# Mutating a minibinder against a phage tail assembly chaperone

A tyrosine, with its flat ring and hydrogen-bonding tip, stands out on the helical binding face of this target, a tail assembly chaperone from an unclassified Mudcatvirus. The sequence used may represent only one domain of the protein.

Target: MIAKEFKKFLLDERPIGYRYLQLTKALAIKTVKILPLMAITSVKKPNEKMMNKLDTFIKEGEAIIAEMDSLEPSRLAEKEAYQIRIEELKAARRAKKGK

Starting minibinder, 74 residues: SRYELLEALREAVPELGEVFEMLTGGDYEGGEEEYEKIYDKASPEKRRLLKIFYRVIRGFAEFEEDMEEAEEEE

Backbone model:
């Protein structure tokens, strides 16, 4: 089994980790979009439109974080099981090559 | 990609630069401790922003480690 096929197999078995990554990506995209506003507000007092954009960003970001937090116990359990499975596959592959 | 987004975040919030270096280097406990120090000194409004930025950095750092582990397998 080659590394790319093994990686895809392992990623397909971590759906909670993929959901968590999707949420992280969504949060990162929002963060990048707010950067120009952050730069402006560091030099000027923000107007009403700027404050509304920042408020929306914070509220949406906090909602994403809340979902990430709700997934955290399951994500960690999935990660632990995944790490055990990797070690089992390593041992099985090493035994085959040694024999 | 993920590194490009994390670098953009690092440039926008230089106070979290050391946190970024610790987390991407695998020192999650050190990164969290440094983040908490910065968070505790910040105003309430800045704290909400810092938390969002920290969670982006942490989320990518944790996933990047998982991907590196998968790449080490055959």
């Amino acid at each position: 089994m080659i590394a790319k096929e093994f990686k895809k197999f392992l990623l397909d078995e971590r759906p909670i980790g993929y959901r968590y990554l999707q949420l992280t990506k969504a949060l990162a995209i929002k963060t990048v979009k707010i950067l120009p506003l952050m730069a402006i507000t560091s030099v000027k007092k923000p107007n009403e439109k700027m404050m509304n954009k920042l408020d929306t960003f914070i509220k949406e970001g906090e909602a994403i974080i809340a979902e990430m937090d709700s997934l955290e116990p399951s994500r960690l359990a999935e990660k632990e099981a995944y790490q055990i499975r990797i070690e089992e596959l390593k041992a099985a592959r090493r035994a085959k090559k040694g024999k | 990609s993920r590194y490009e987004l994390l670098e953009a975040l690092r440039e926008a919030v230089p106070e979290l630069g050391e946190v970024f270096e610790m987390l991407t280097g695998g020192d999650y406990e050190g990164g969290e401790e440094e983040y908490e120090k910065i968070y505790d000194k910040a105003s309430p409004e800045k704290r909400r922003l810092l938390k969002i930025f920290y969670r982006v950095i942490r989320g990518f750092a944790e996933f990047e480690e998982d991907m590196e582990e998968a790449e080490e397998e055959e």

All structures and binding effects described here came from computer prediction, with none measured in a laboratory.

The binder engaged the target mainly through its fourth helix, with help from its first. Binder I52, F53, V56 and F60 lay along a largely hydrophobic strip including target L27, A28, T31 and I58. Binder R55 hydrogen-bonded to the tyrosine, target Y20, and formed a salt bridge with target D69.

Each mutant was made from the working design, the best sequence up to that point, and compared with it. Mutations always refer to the binder, and target residues are labelled as such.

## 1. R48L/R58G

In the R48L/R58G variant, the binder's predicted hold on the target was much weaker. Both arginines sat on helix 4: R48 touched target I58 and paired with target E62, while R58 paired with target E72. The mutant could not be placed reliably on the target. Losing both positive charges may have mattered, and glycine tends to destabilize helices, but the effects could not be separated.

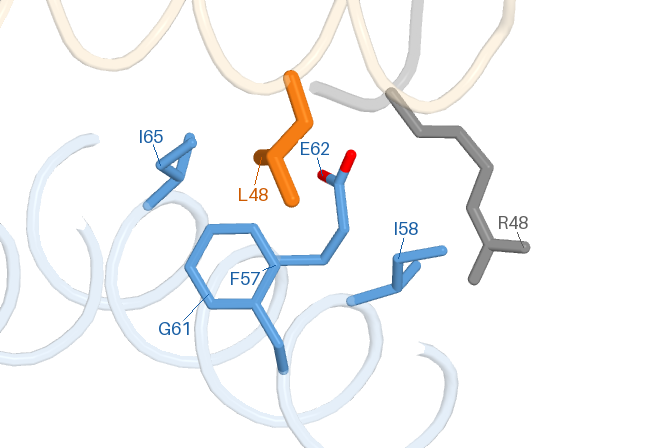
R48L near target I58, E62 and I65, with the old side chain gray, the new one orange and target residues blue. Here and below, any dashes link polar atoms that lie close in one sampled model; only those that persist from model to model count as bonds in the text.

## 2. R2L/R48V/R55L

As far as predicted binding went, R2L/R48V/R55L was strongly detrimental. R2, on helix 1, had no regular partner, but the replacements at 48 and 55 could not reproduce the salt bridges to target E62 and D69 or the hydrogen bond to target Y20. No dependable complex emerged, leaving the responsible mutation unclear.

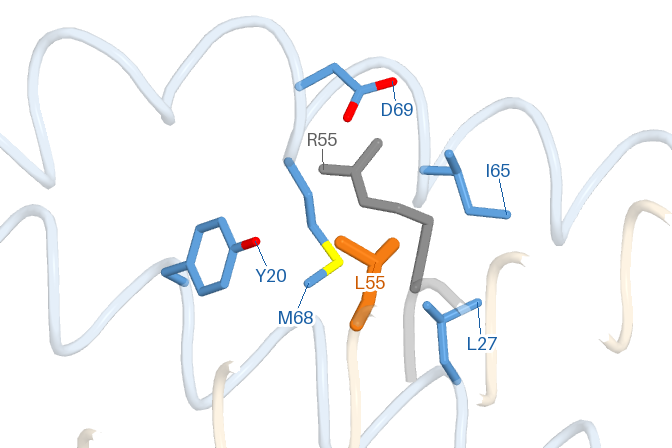
R55L beside target Y20, I65 and D69.

## 3. F60A/E62D

Once F60A/E62D was in the sequence, computed affinity was about the same, and the working design was retained. F60 had covered target T24, K25 and A28, whereas alanine only grazed T24. The shorter D62 kept the salt bridge to target R75 without crowding the like-charged target E72. That relief, or new contacts from binder R2, may have offset the missing ring.

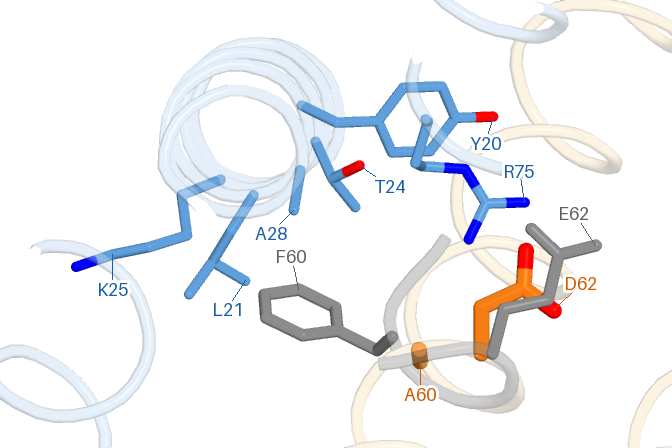
F60A/E62D with target T24, K25, A28 and R75.

## 4. G59D/M67D

The G59D/M67D variant was predicted to lose affinity. G59 had only brushed target Y20 and T24; aspartate hydrogen-bonded to Y20 and touched target M68. Position 67 had no consistent partner before or after. Meanwhile, the bridges from binder R58 to target E72 and binder D66 to target R14 disappeared. The new hydrogen bond may not have repaid those losses and the cost of partly burying a charge.

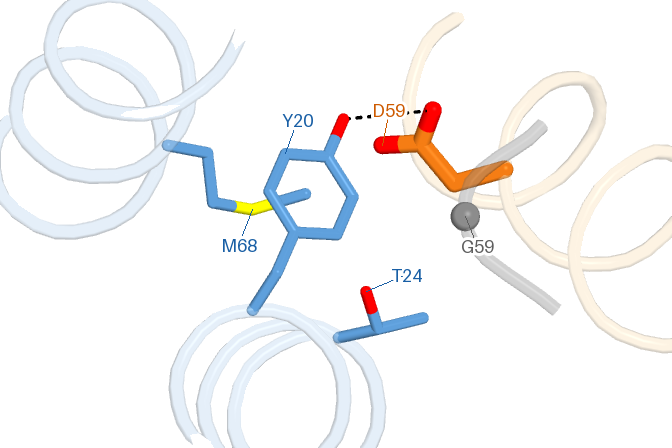
G59D among target Y20, T24 and M68.

## 5. L9N/E74Y

L9N/E74Y on the target was a probable wash, and it was not carried forward. Asparagine gave up the faint contact between L9, on helix 1, and target T31. At the binder's tip, tyrosine exchanged a salt bridge with target R93 for contact with target F6 and F9. Reaching this aromatic patch brought no net predicted gain here.

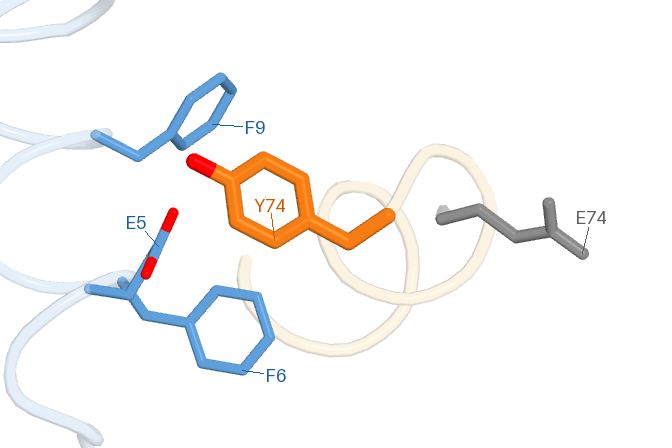
E74Y near target E5, F6 and F9, with the old binder laid onto the new pose.

## 6. R48S/I52E/R55Y

With R48S/I52E/R55Y, the modelled hold on the target was far weaker. S48 still touched target I58 but lost the bridge to target E62, and Y55 replaced the bridge to target D69 with a hydrogen bond. I52 had nestled among target L27, F57, I58, G61 and I65. Glutamate occupied much the same place, and stripping water from its charge in such greasy surroundings was a plausible major cost.

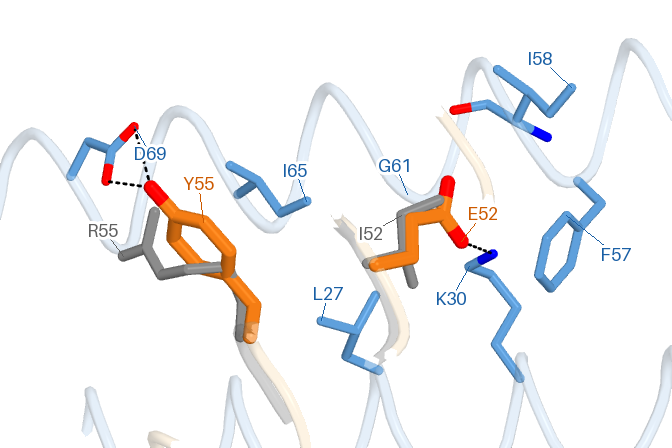
I52E/R55Y with target L27, F57, I58, I65 and D69.

## 7. A12F/R48Y/R55Y

For predicted binding, A12F/R48Y/R55Y was severely detrimental. A small alanine against target L35 and the arginines paired with target E62 and D69 all became bulky aromatics. The binder's placement became too uncertain to read contacts from. Crowding and lost charge pairing were both possible causes.

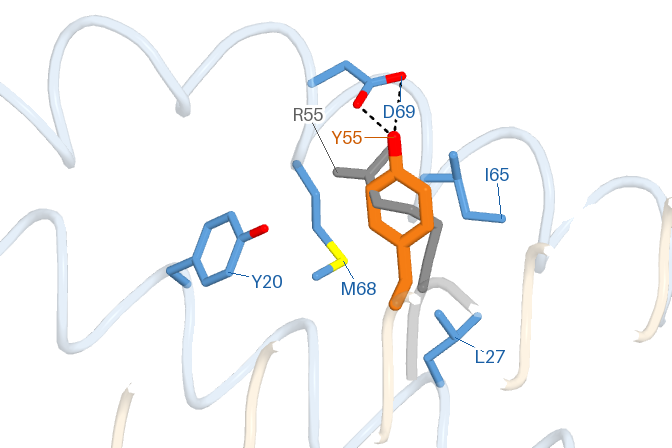
R55Y beside target Y20, I65 and D69.

## 8. I52T/V56I

After I52T/V56I was introduced, expected affinity was much lower, and no trustworthy arrangement was found. Threonine put a smaller, polar side chain into the hydrophobic seat of I52. Isoleucine added a carbon where V56 already met target L27 and A28. Both changes were modest, suggesting that this central region demanded a close fit.

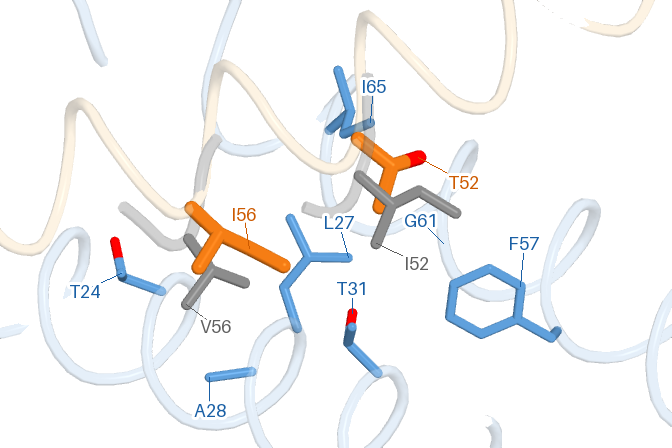
I52T/V56I with target L27, A28, F57 and I65.

## 9. R55Q/E74R

The R55Q/E74R variant roughly kept the predicted affinity of the working design, which stayed in place. Q55 rested against target L27 and I65, giving up the polar links to target Y20 and D69. R74 lost the bridge to target R93. Those links therefore seemed dispensable, although a new bridge from binder R2 to target E48 may have compensated.

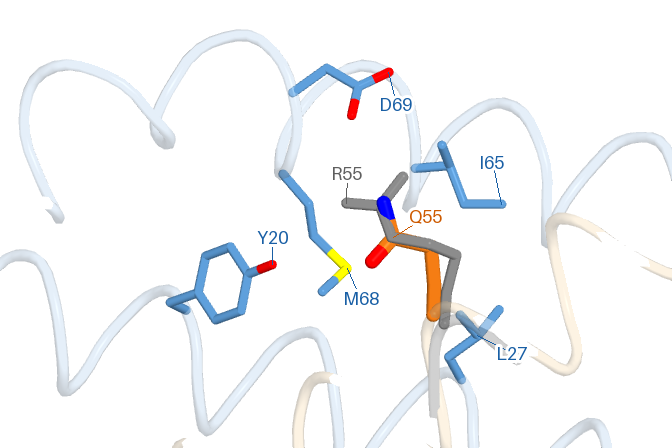
R55Q among target Y20, L27, I65 and D69.

## 10. R48M/M67F

R48M/M67F was a probable impairment, and a large one. M48 lost the salt bridge to target E62 but spread across target F57, I58, G61 and I65, while F67 reached target I2, E5 and F6. However, binder L49 and I52 both lost touch with target I58. Methionine may have displaced its neighbours, so that the added contacts came at the expense of the central fit.

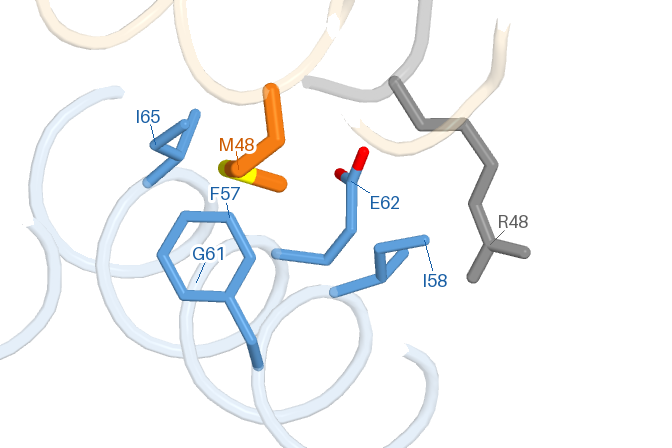
R48M against target F57, I58, G61, E62 and I65.

## 11. R55A/F60L

In the R55A/F60L variant, the computed hold on the target was essentially unchanged, and neither mutation was kept. A55 retained only target I65 as a partner, and L60 only target T24. Binder R2 again paired with target E48. Both positions apparently tolerated smaller side chains, at least with this possible help from helix 1.

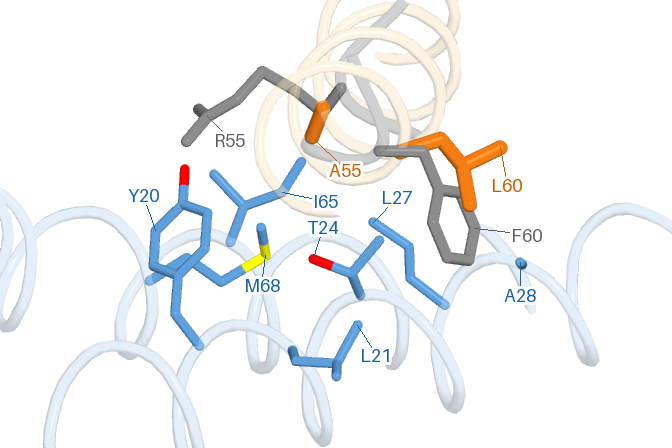
R55A/F60L with target Y20, T24, A28 and I65.

## 12. R48A/F63Y

In terms of predicted binding, R48A/F63Y was neutral, so the working design stood. A48 still touched target I58 without bridging to target E62. Y63 preserved the old ring's contact with target L21 and added target F6. Every earlier mutant at 48 had fared badly, but this one suggested that arginine was not essential. Helix-friendly alanine may have been a gentler replacement, or Y63 may have covered the loss.

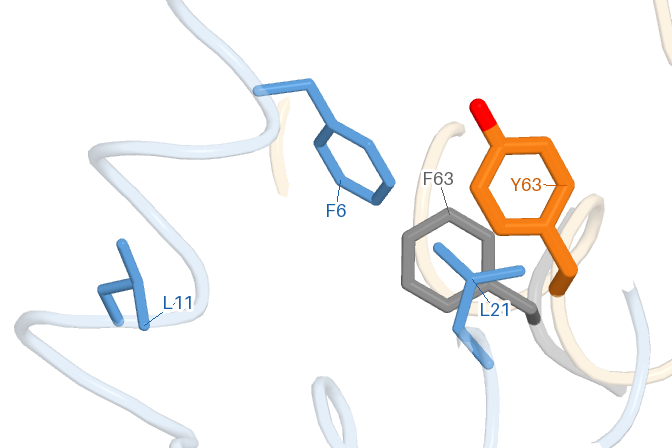
F63Y near target F6, L11 and L21.

## 13. L6I/M67Y

Once L6I/M67Y was in the sequence, predicted affinity was higher, and this mutant became the working design. Neither original residue had a regular partner. I6, on helix 1, now met target T41, P46 and M51. Y67, on helix 4, lay against target M1 and F6 and hydrogen-bonded to the M1 backbone. Tyrosine plausibly suited this spot by offering both a ring and a polar tip, though either mutation could have produced the gain.

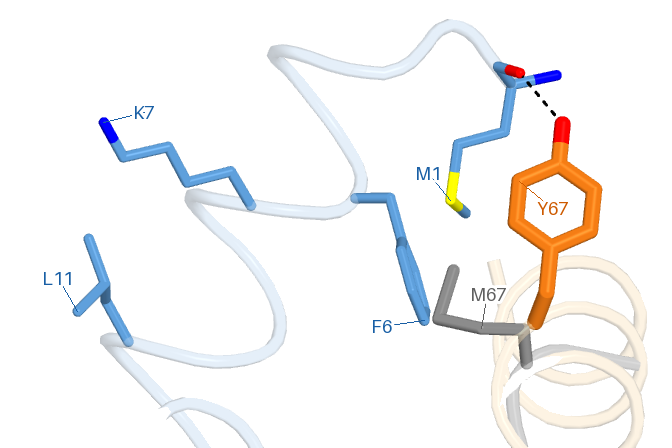
M67Y beside target M1 and F6.

## 14. R2D/A70F

The R2D/A70F variant was expected to roughly match the working design's affinity and was not adopted. In the updated complex, R2 paired with target E48 and touched target M51; D2 paired with target K25 instead. Binder I6 lost its recent contacts, suggesting that helix 1 had shifted. Near the end of helix 4, A70 had touched target M1, F6 and F9, and phenylalanine met target E5, F6 and F9. Gains and losses may have cancelled.

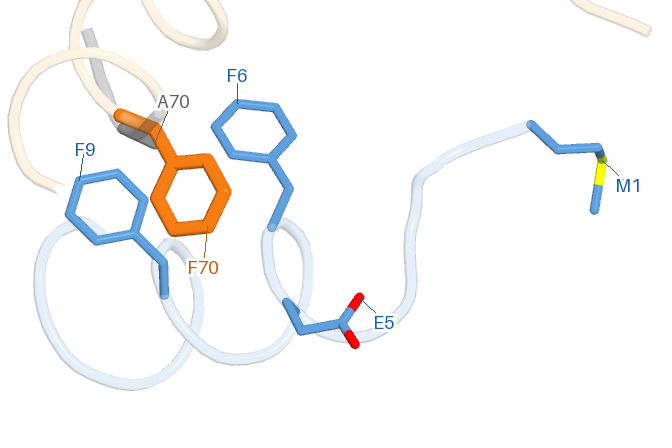
A70F with target M1, E5, F6 and F9.

## 15. I52S/V56F

I52S/V56F was probably a major impairment to binding. The model found no convincing way to seat the mutant. Serine removed most of the hydrophobic bulk facing target L27, I58 and I65, while phenylalanine put a large ring where valine had met target L27 and A28. A cavity beside a clash was a reasonable, unproven explanation.

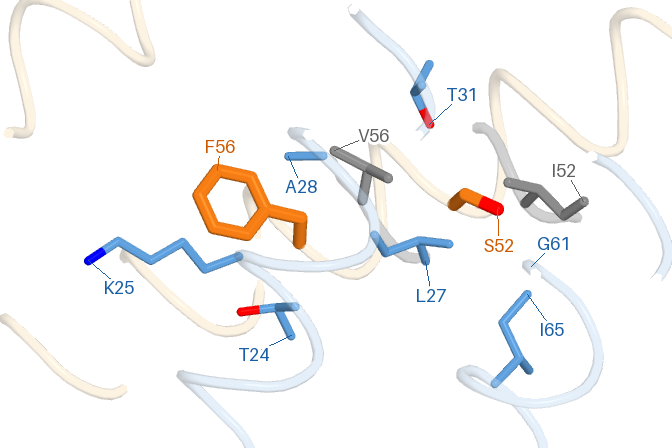
I52S/V56F with target L27, A28, G61 and I65.

## 16. R55Q/F60W/F63L

With R55Q/F60W/F63L, the binder's predicted hold was weaker. Q55 kept the hydrogen bond to target Y20 but lost the bridge to target D69. W60 covered the same target T24, K25 and A28 as phenylalanine, and L63 added target Y20 and T24 to its partners. These contacts did not readily explain the decline. Since mutant 9 had tolerated R55Q, suspicion leaned toward the other mutations or the loss of helix 1 contacts with target M38 and T41.

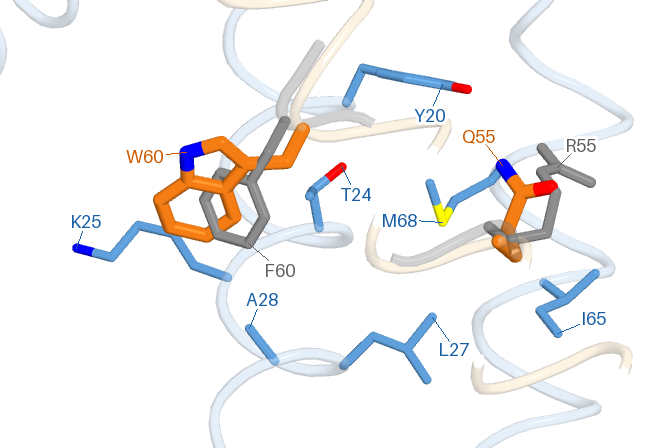
R55Q/F60W with target Y20, T24, K25, A28 and I65.

## 17. R48E/E65M/E73R

As far as modelled binding went, R48E/E65M/E73R was detrimental. E48 still touched target I58 but could no longer pair with target E62, and M65 gave up a bridge to target K79. In the tail, R73 traded target I86 and K90 for contact with target F9 and a bridge to target E13. That new pairing apparently did not make up for the disrupted charge matching.

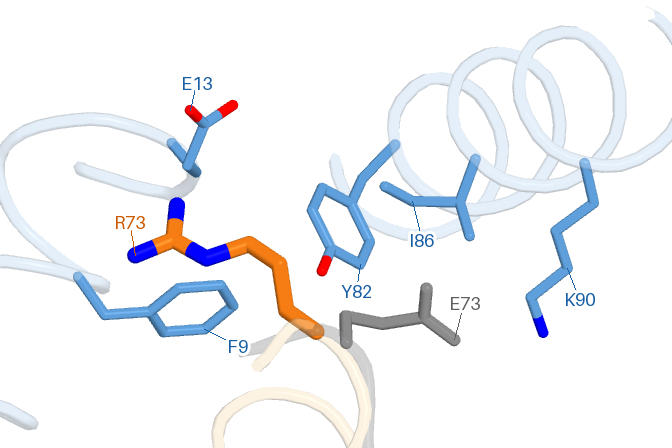
R mutation E73R among target F9, E13, I86 and K90.

## 18. R2V/A70F

With R2V/A70F in the sequence, computed affinity was higher, making this the new working design. V2 abandoned target E48 and M51, and F70 again met target E5, F6 and F9. Binder F53 regained target M38, while binder I6 lost its contacts. The ring plausibly suited the aromatic patch, but mutant 14 had carried it too. The difference between those two mutants lay at position 2, where valine had no lasting partner, so its advantage was probably indirect.

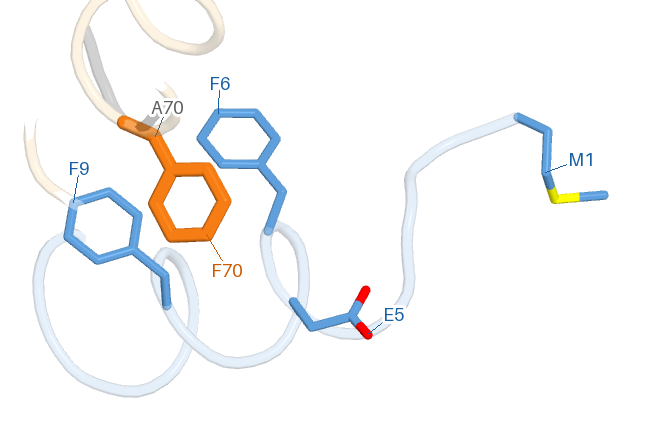
A70F near target M1, E5, F6 and F9.

## 19. V2D/R55K/E71I

The V2D/R55K/E71I variant was predicted to gain affinity and became the working design. Position 2 remained without a steady partner, and I71 only skimmed target I2. K55 preserved arginine's links to target Y20, I65 and D69. Elsewhere, binder R48 gained a bridge to target D55 and binder F53 reached target I34 and L35, while contacts with target F57 were lost. The central helix may have settled more favorably, but no single mutation could be credited.

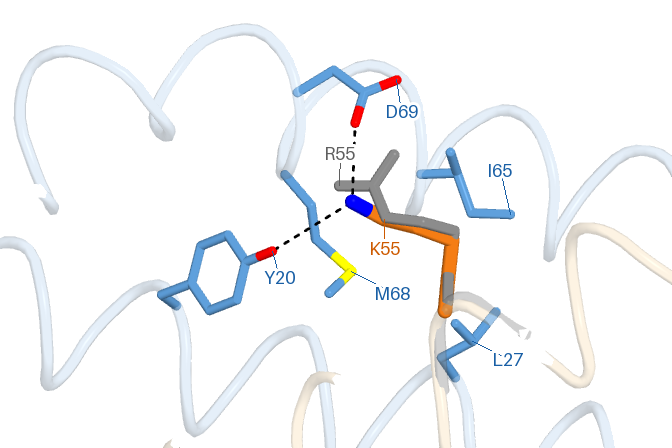
R55K beside target Y20, I65 and D69.

## The resulting design and the target's preferences

Mutant 19 was the best design overall, with a confidently modelled interface and predicted binding far better than at the start. It carried R2D/L6I/R55K/M67Y/A70F/E71I.

Final sequence: SDYELIEALREAVPELGEVFEMLTGGDYEGGEEEYEKIYDKASPEKRRLLKIFYKVIRGFAEFEEDYEEFIEEE

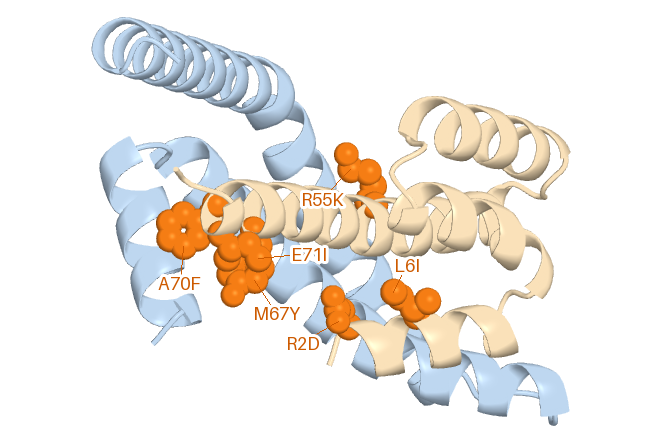
The whole final complex, with the target pale blue, the binder pale orange and side chains that differ from the start shown as orange spheres.

The predictions favored a closely fitted hydrophobic centre. Binder I52 sat among target L27, I34, I58 and I65, with V56 against target L27 and A28. Binder L49, F53, L5 and L9 completed the cover around target T31, L35 and M38. Every mutant with a polar residue at 52 or a larger one at 56 fared far worse, although none tested those changes alone.

Around that centre, the models favored complementary charges: binder R48 facing target D55 and E62, K55 facing target Y20 and D69, and acidic residues at 62, 65 and 66 facing target R75, K79 and R14. Individual bridges could be spared, and positions 55 and 60 accepted smaller residues without net benefit.

Toward the end of helix 4, the predictions favored Y67 and F70 against the patch formed by target I2, F6 and F9, though an aromatic there never guaranteed a gain. They argued against polar or ill-fitting residues in the centre, against adding an acid at 48 or 59, and against seeking extra contacts at the expense of the central packing.